# Side-chain swaps in a nanobody against serine acetyltransferase

The target is a serine acetyltransferase from Bacillota: MNSIDSGLSIAHYGLLTIGNCKIGKNCRIQEGVNIGSTSGDIKAATIGDNVFVGTGAKIIGNIKIADNVVIGAGSVVTKSILEEGVTYAGVPARKISNNDSKKFIDSRLID

The starting binder is a nanobody: QVQLQESGGGLVQAGGSLRLSCAASGNTFRLYTMGWYRQAPGKEREFVAAITRGGSTAYADSVKGRFTISRDNAKNTVYLQMNSLKPEDTAVYYCASLLGEYWGQGTQVTVSS

The predicted pose of the binder on its target:
């Protein structure tokens, strides 16, 4: 997913990326993911490098996501994740392990 | 490949309980964080619960305290114990891998009032 500049908002749909959304290098963003601002705010998340976001996850608000983070499918992230290389899941999302994004790539390919 | 098969759905009265099972076949079950998701008619599929290989869990607030996810690595099976069921829990329940790469076919849970 590419960066999206400010000036577009579908805030009343509750679902779309609007404003200054930045996404770092080597990220994997699955289908149905929404990176958007809160109602009345034009800024959205700044996402670091090597972040993996599972199907249908929502990243809401002007928040920061650190490098090497994994966000589980369907999770709702409403607060910054400042610790690098961790896994978050849930609604709202919380840390569930110290597995970084590289570990999930390797685990998926082996066996 | 990984294949996921849900079972244990059915019709239950409000306040009742059901236990769902998700059997994984193939050789990678032990490598995945697994989760349960649900989809009611006309709604988006939503997160219910997830469990890591090591046993750490996360839940949606809507089910916290009523649902418990667990796993039995020897049987390659993940479970969802659903207690104090409400009509709004009515949905097709799916098990899935953490990133949503593998999904089961789903099992219907219907909670009557």
């Amino acid at each position: 997913m590419n960066s999206i500049d400010s000036g577009l908002s579908i805030a009343h749909y509750g679902l779309l990326t609007i404003g200054n959304c930045k996404i770092g290098k080597n990220c994997r963003i699955q289908e149905g993911v929404n990176i958007g601002s809160t109602s009345g705010d034009i800024k959205a998340a700044t996402i670091g490098d090597n972040v993996f976001v599972g199907t249908g996850a929502k990243i809401i608000g002007n928040i920061k996501i650190a490098d090497n983070v994994v966000i589980g499918a369907g999770s709702v992230v409403t607060k910054s994740i400042l610790e690098e290389g961790v896994t978050y899941a849930g609604v709202p999302a919380r840390k569930i392990s110290n597995n970084d994004s590289k570990k999930f790539i390797d685990s998926r390919l082996i066996d | 490949q990984v294949q996921l098969q849900e079972s244990g759905g059915g019709l239950v009265q409000a306040g009742g309980s059901l236990r769902l099972s998700c059997a994984a076949s193939g050789n990678t079950f032990r490598l995945y964080t697994m989760g349960w998701y649900r989809q009611a008619p006309g709604k988006e599929r939503e997160f219910v619960a997830a469990i890591t290989r090591g046993g750490s869990t996360a839940y949606a607030d809507s089910v916290k305290g009523r649902f418990t996810i667990s796993r039995d690595n020897a049987k390659n099976t993940v479970y969802l114990q659903m207690n104090s069921l409400k009509p709004e829990d009515t949905a097709v329940y799916y098990c899935a891998s953490l990133l949503g790469e593998y999904w089961g076919q789903g099992t219907q849970v219907t909670v009557s009032s």

Residues are numbered sequentially along each chain, not by an antibody scheme. At the outset, the binder's framework residues Tyr37 and Phe47 cover the target loops around Ala73 and Val91, while binder Glu44 forms a salt bridge with target Lys58. Among the binding loops, CDR2 follows the target strand from Arg94 to Ile96, and CDR3 reaches target Phe52 and Phe104. All complexes here are modeled, and the outcomes drawn from them are predictions rather than measurements.

(1) The swaps p.Thr28Ile and p.Glu101Ala make predicted binding far weaker than in the starting design, which remains the current lead. Neither original residue holds a steady target contact, and the variant cannot be placed reliably, so the contacts offer no explanation.

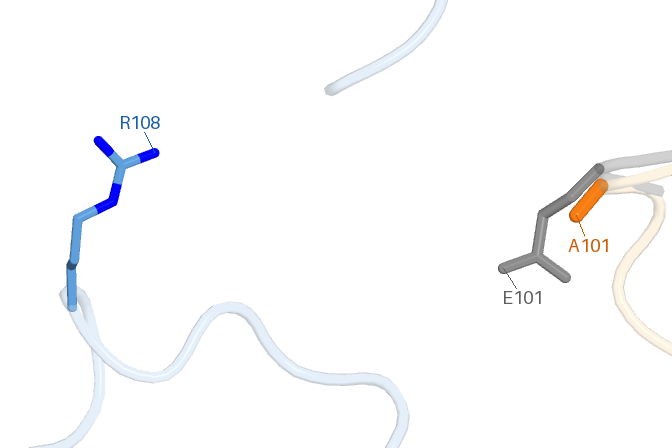
The swap p.Glu101Ala is shown with target Arg108, with the old side chain gray, the new one orange and the target blue. Only one of the repeated predictions is pictured each time, with dashes for its possible hydrogen bonds; some don't hold up in repeat predictions, and the text doesn't count them.

(2) Combining p.Thr33Ile with p.Ser56Thr is computed to be favorable, and this variant becomes the current lead. Both old residues only graze target Ile96. Both new ones rest against it, and binder Ile33 also reaches target Thr87. The added nonpolar carbon probably covers this hydrophobic spot more fully.

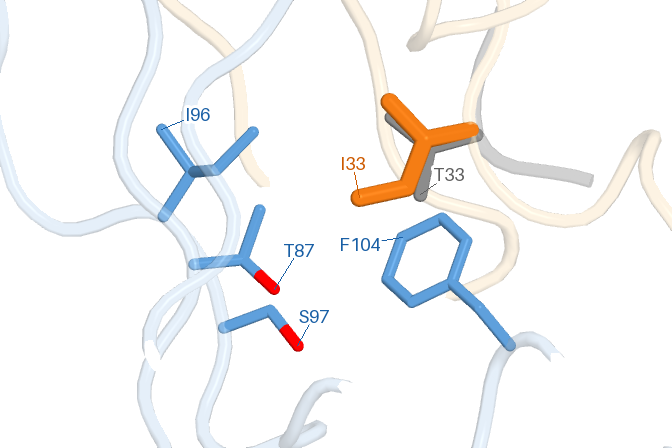
The swap p.Thr33Ile appears with target Thr87 and Ile96.

(3) Together, p.Ile33Tyr, p.Thr56Trp and p.Leu99Tyr are strongly disfavored by the calculation. In the current lead, the first two positions meet target Ile96, and the third meets target Phe52 and Gly54. Three large rings may overcrowd these surfaces, though no dependable pose is available to show it.

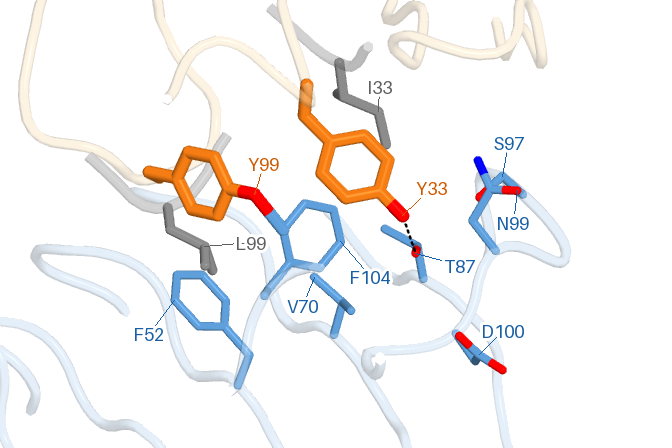
Target Phe52, Thr87 and Phe104 are drawn with p.Leu99Tyr and p.Ile33Tyr.

(4) The pair p.Ala58Val and p.Leu98Met is predicted to weaken binding. Both positions keep their contacts, with valine adding target Ile96 and methionine adding target Ala89. However, binder Phe47 loses its contact with that alanine, and binder Lys64 approaches the similarly charged target Arg94. These costs may outweigh the extra packing.

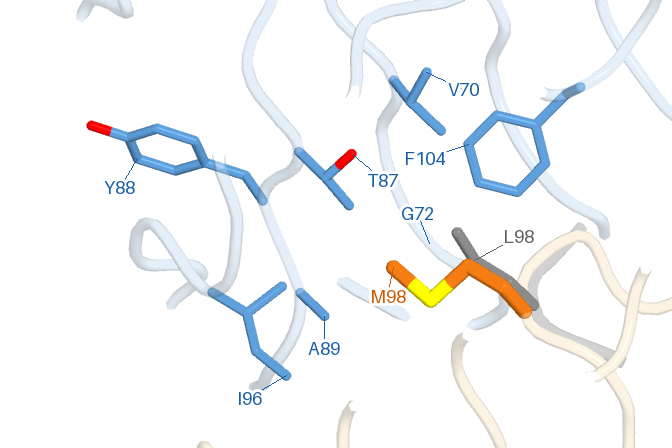
The swap p.Leu98Met is shown with target Gly72, Ala89 and Phe104.

(5) With p.Tyr32Ser and p.Leu98Gly, predicted binding is much weaker. The original tyrosine lies against target Asn99 and Ile110, and the leucine against target Gly72 and Phe104. The variant's placement is uncertain, but glycine plausibly removes hydrophobic packing and loosens CDR3.

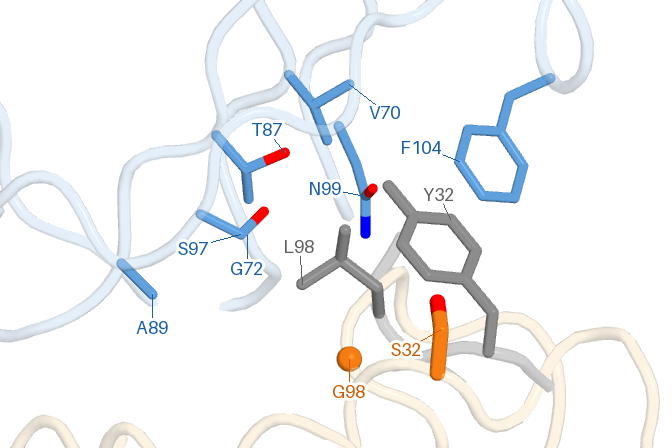
Target Gly72, Asn99 and Phe104 accompany p.Leu98Gly and p.Tyr32Ser.

(6) Introducing p.Phe29Asp and p.Ile33Phe leaves predicted binding about the same, and neither is kept. The new ring retains target Thr87 and Ile96 and adds target Ser97 and Phe104. Meanwhile, binder position 29 loses target Ser107, and binder Ala58 loses target Arg94. Gains and losses may cancel.

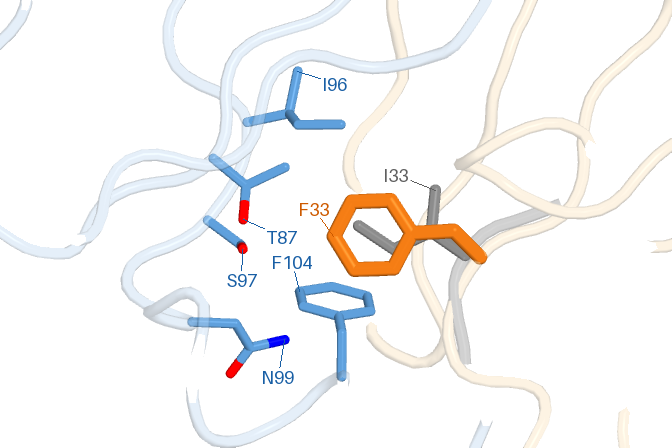
The swap p.Ile33Phe appears with target Thr87, Ile96, Ser97 and Phe104.

(7) The swaps p.Tyr32Asn and p.Ala58Gln are favored by the calculation and carried forward. Glutamine trades contact with target Ala89 for Ile96, stays against target Arg94 and hydrogen-bonds to the backbone of target Lys95. Its length and amide tip seem suited to this strand. Binder Asp61 gains a salt bridge to target Arg94, although binder Lys64 brings a like charge nearby. Binder Asn32 gives up most of the tyrosine's packing, and the two swaps' contributions cannot be separated.

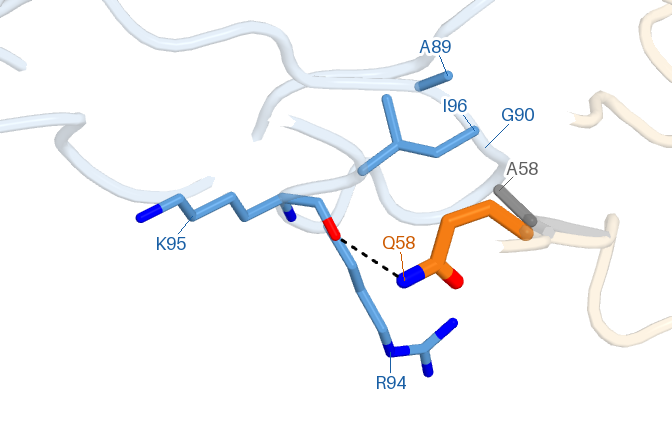
The swap p.Ala58Gln is drawn with target Arg94, Lys95 and Ile96.

(8) A variant with p.Ile33Ser, p.Gln58Tyr and p.Gly100Ser is computed to be highly unfavorable. Its pose is unresolved. Binder Ser33 probably forfeits packing against target Ile96 and Phe104, and tyrosine may not reproduce the bond to target Lys95. The replaced glycine has little target contact but may help CDR3 turn.

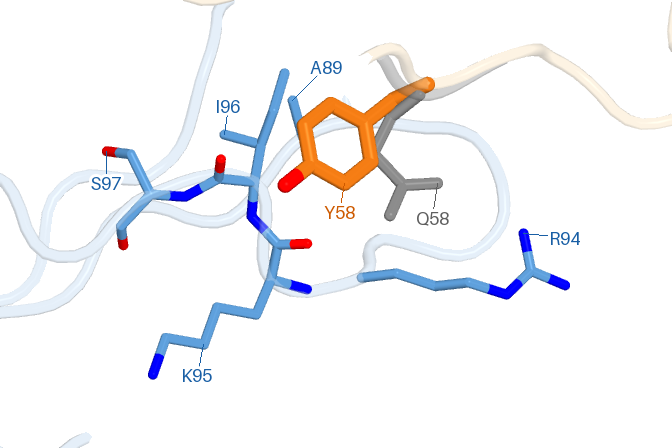
The swap p.Gln58Tyr is overlaid on the earlier design's pose, with target Arg94, Lys95 and Ile96.

(9) With p.Arg30Ser, p.Thr52Ser and p.Glu101Leu, predicted binding is stronger, and the variant becomes the current lead. Where glutamate has no steady partner, leucine meets target Phe52 and Phe104, a plausible hydrophobic match. The two serines only brush the target. The pose also shifts: binder Phe29 moves from target Ser107 to Lys103 and Ile110, and binder Asn32 hydrogen-bonds to target Asn99. Binder Asp61 loses its salt bridge, and binder Leu98 leaves target Gly72. No single swap can be credited.

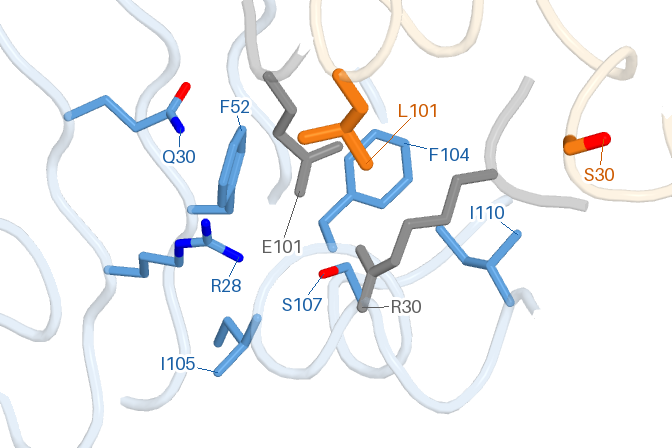
Target Phe52, Phe104 and Ile110 are shown with p.Glu101Leu and p.Arg30Ser.

(10) The combination of p.Ile51Val, p.Leu98Phe and p.Tyr102Asn is predicted to weaken binding greatly. Binder positions 51 and 102 have little contact to lose, and the new phenylalanine adds target Asn99 to Phe104. Yet the binder loses the Asn32 hydrogen bond, Phe29's contact with target Ile110 and Leu101's with target Phe52. The bulkier ring may displace its neighbors.

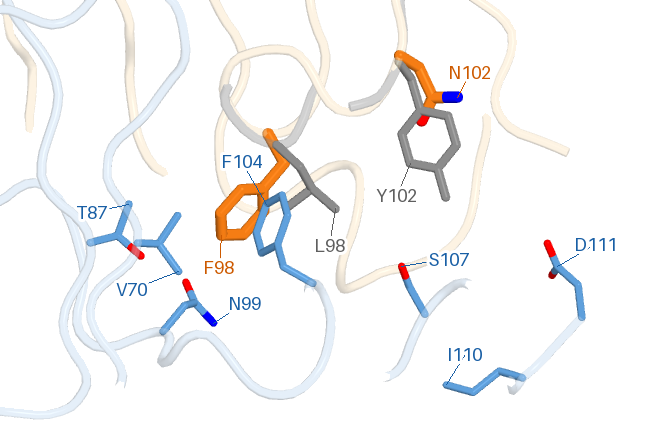
The swaps p.Leu98Phe and p.Tyr102Asn appear with target Asn99, Phe104 and Ile110.

(11) Two reversions, p.Thr56Ser and p.Gln58Ala, are strongly disfavored by the calculation. Serine still meets target Ile96, but binder positions 33 and 58 both lose it, and alanine cannot keep the hydrogen bond to target Lys95. This suggests that the hold on this strand matters.

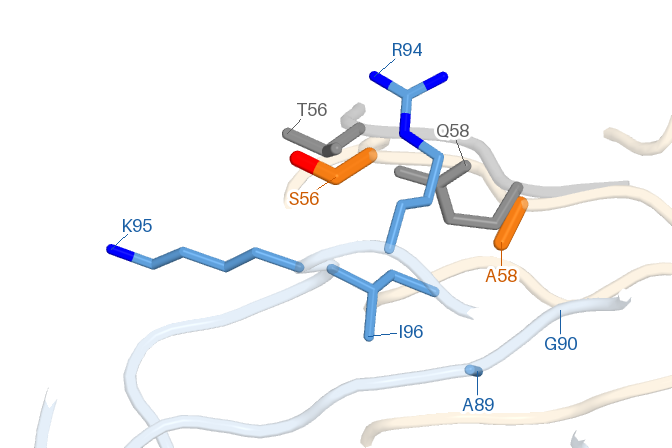
Target Arg94, Lys95 and Ile96 accompany p.Gln58Ala and p.Thr56Ser.

(12) After p.Leu99Ile and p.Leu101Phe, predicted binding is far weaker. In the current lead, binder Leu99 sits against target Gly72 and Ala89 and shares a backbone hydrogen bond with target Ala73, while binder Leu101 meets the two target phenylalanines. Both swaps preserve hydrophobicity, so shape may be the problem, although the variant has no trustworthy pose.

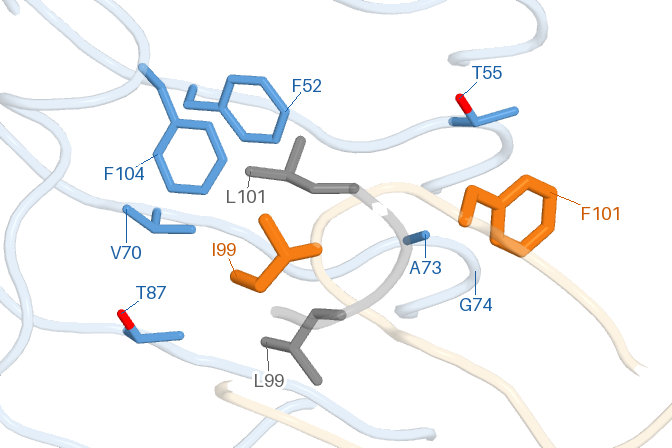
The swaps p.Leu99Ile and p.Leu101Phe are drawn with target Phe52, Ala73 and Phe104.

(13) Pairing p.Ile33His with p.Ala50Val is computed to be very unfavorable. Histidine leaves target Thr87, meets target Asn99 and hydrogen-bonds to target Ser97, while valine settles against target Ile96. In exchange, binder Asn32 loses its hydrogen bond, and binder Phe47 and Ala60 lose target Ala89 and Val91, respectively. The new contacts seem to disturb established ones.

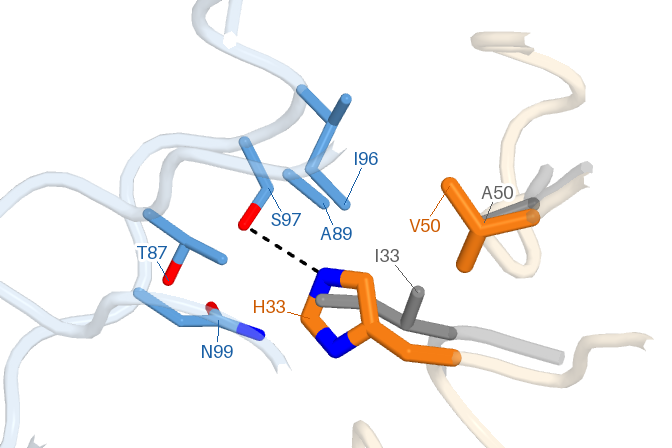
Target Thr87, Ile96, Ser97 and Asn99 are shown with p.Ile33His and p.Ala50Val.

(14) The swaps p.Asn27Tyr and p.Asn32Gln are computed to be roughly neutral, so the current lead stands. Hydrogen bonds to target Asn99 and the backbone of target Ile110 disappear. New packing of the tyrosine against target Asp111, and of binder Phe29 against target Asn99, may compensate.

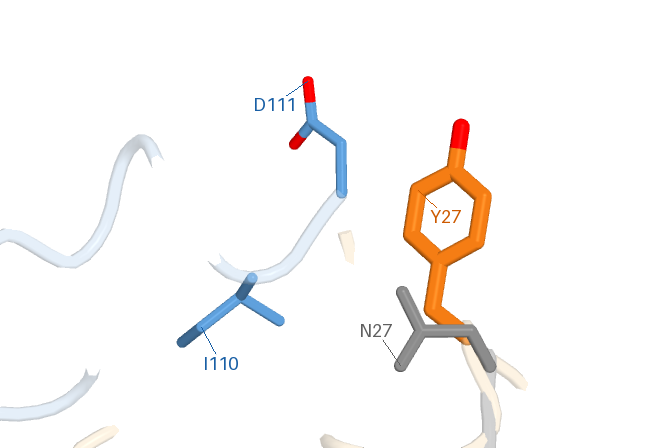
The swap p.Asn27Tyr appears with target Ile110 and Asp111.

(15) Together, p.Asn32Arg, p.Tyr59Phe and p.Leu101Phe are predicted to weaken binding sharply. Arginine loses the hydrogen bond to target Asn99, while both new phenylalanines keep their predecessors' contacts. Variant 14 tolerates losing that bond, so the contacts do not fully explain this result.

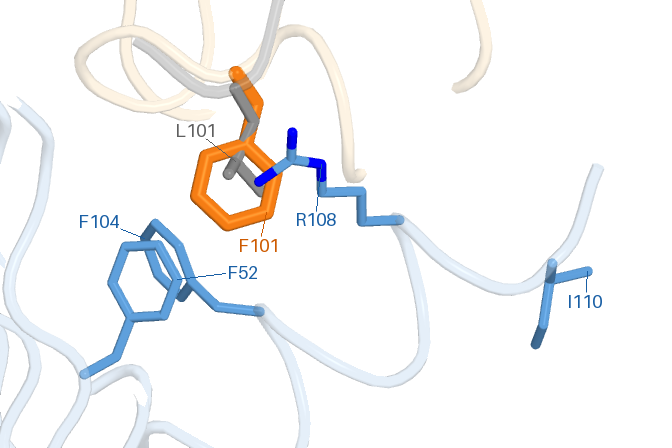
The swap p.Leu101Phe is drawn with target Phe52 and Phe104.

(16) For p.Phe29Leu with p.Ser52Ala, predicted binding is much weaker. The new leucine keeps target Lys103 but exchanges target Ile110 for Phe104 and Leu109, and binder position 52 remains peripheral. Binder Leu99 moves from target Ala89 toward Phe52 and Phe104, losing its backbone bond to target Ala73, and binder Asn32 loses its hydrogen bond too. This rearrangement apparently outweighs a restored salt bridge between binder Asp61 and target Arg94.

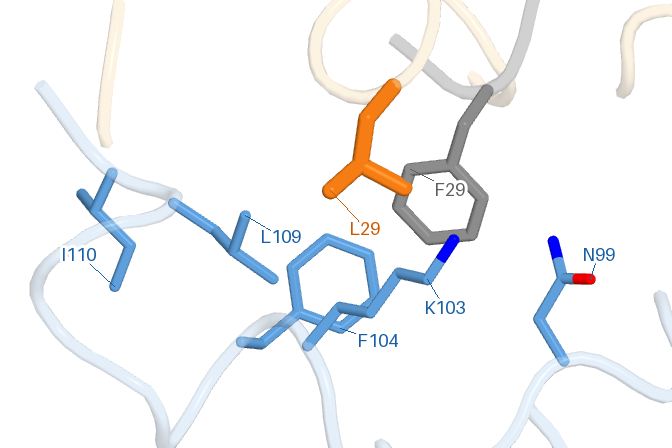
Target Lys103, Phe104, Leu109 and Ile110 accompany p.Phe29Leu.

(17) The swaps p.Leu98Lys and p.Tyr102Lys are heavily disfavored by the calculation. The original leucine rests on target Phe104, and the tyrosine skims target Ile110. No reliable pose emerges, but placing two charges beside these hydrophobic residues is probably costly.

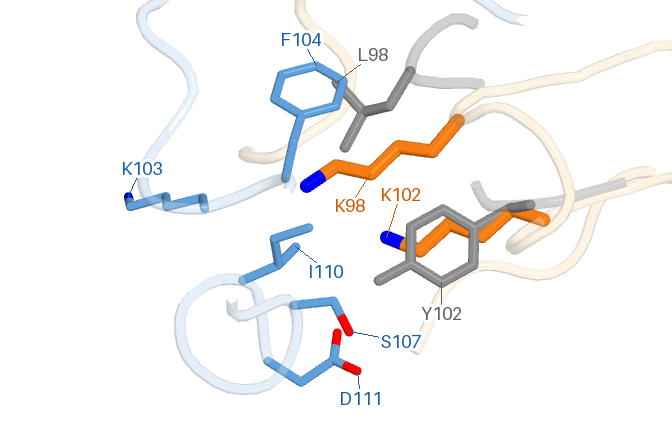
The swaps p.Leu98Lys and p.Tyr102Lys are overlaid on the earlier design's pose, with target Lys103, Phe104 and Ile110.

The best design overall is variant 9, whose modeled interface is confident and whose predicted binding is far stronger than at the start. It carries p.Arg30Ser, p.Tyr32Asn, p.Thr33Ile, p.Thr52Ser, p.Ser56Thr, p.Ala58Gln and p.Glu101Leu.

Its sequence is: QVQLQESGGGLVQAGGSLRLSCAASGNTFSLNIMGWYRQAPGKEREFVAAISRGGTTQYADSVKGRFTISRDNAKNTVYLQMNSLKPEDTAVYYCASLLGLYWGQGTQVTVSS

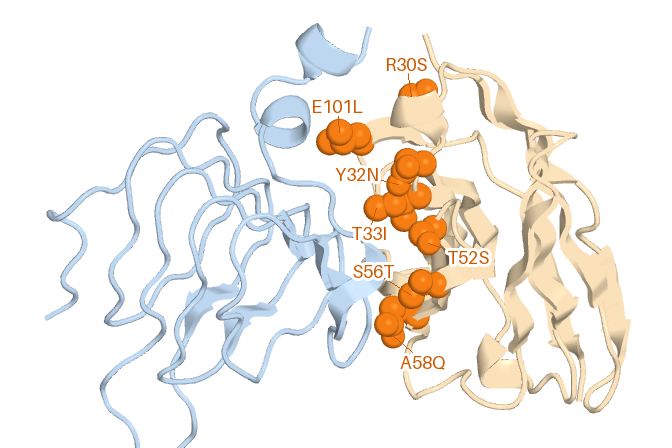
The final complex shows the target in pale blue and the binder in pale orange, with side chains that differ from the start as orange spheres.

Because every variant combines swaps, the preferences of individual positions remain inferences. Around target Ile96, the predictions favor nonpolar contact from binder Ile33 and Thr56, with binder Gln58 reaching the strand's backbone. In CDR3 they favor three leucines: Leu98 against target Phe104, Leu99 against target Gly72 and Ala89, and Leu101 against target Phe52 and Phe104. Binder Phe29, Asn27 and Asn32 add packing and hydrogen bonds, though each is replaced in a neutral variant. Binder Tyr37, Glu44 and Phe47, along with backbone bonds to target Val91, appear in both the starting and final interfaces, but their importance is untested.

The predictions disfavor variants that put polar side chains at binder position 33, replace Gln58, or alter the CDR3 leucines, even conservatively. Above all, they favor added packing that comes from moderately sized side chains over bulk that gains one contact by disturbing several others.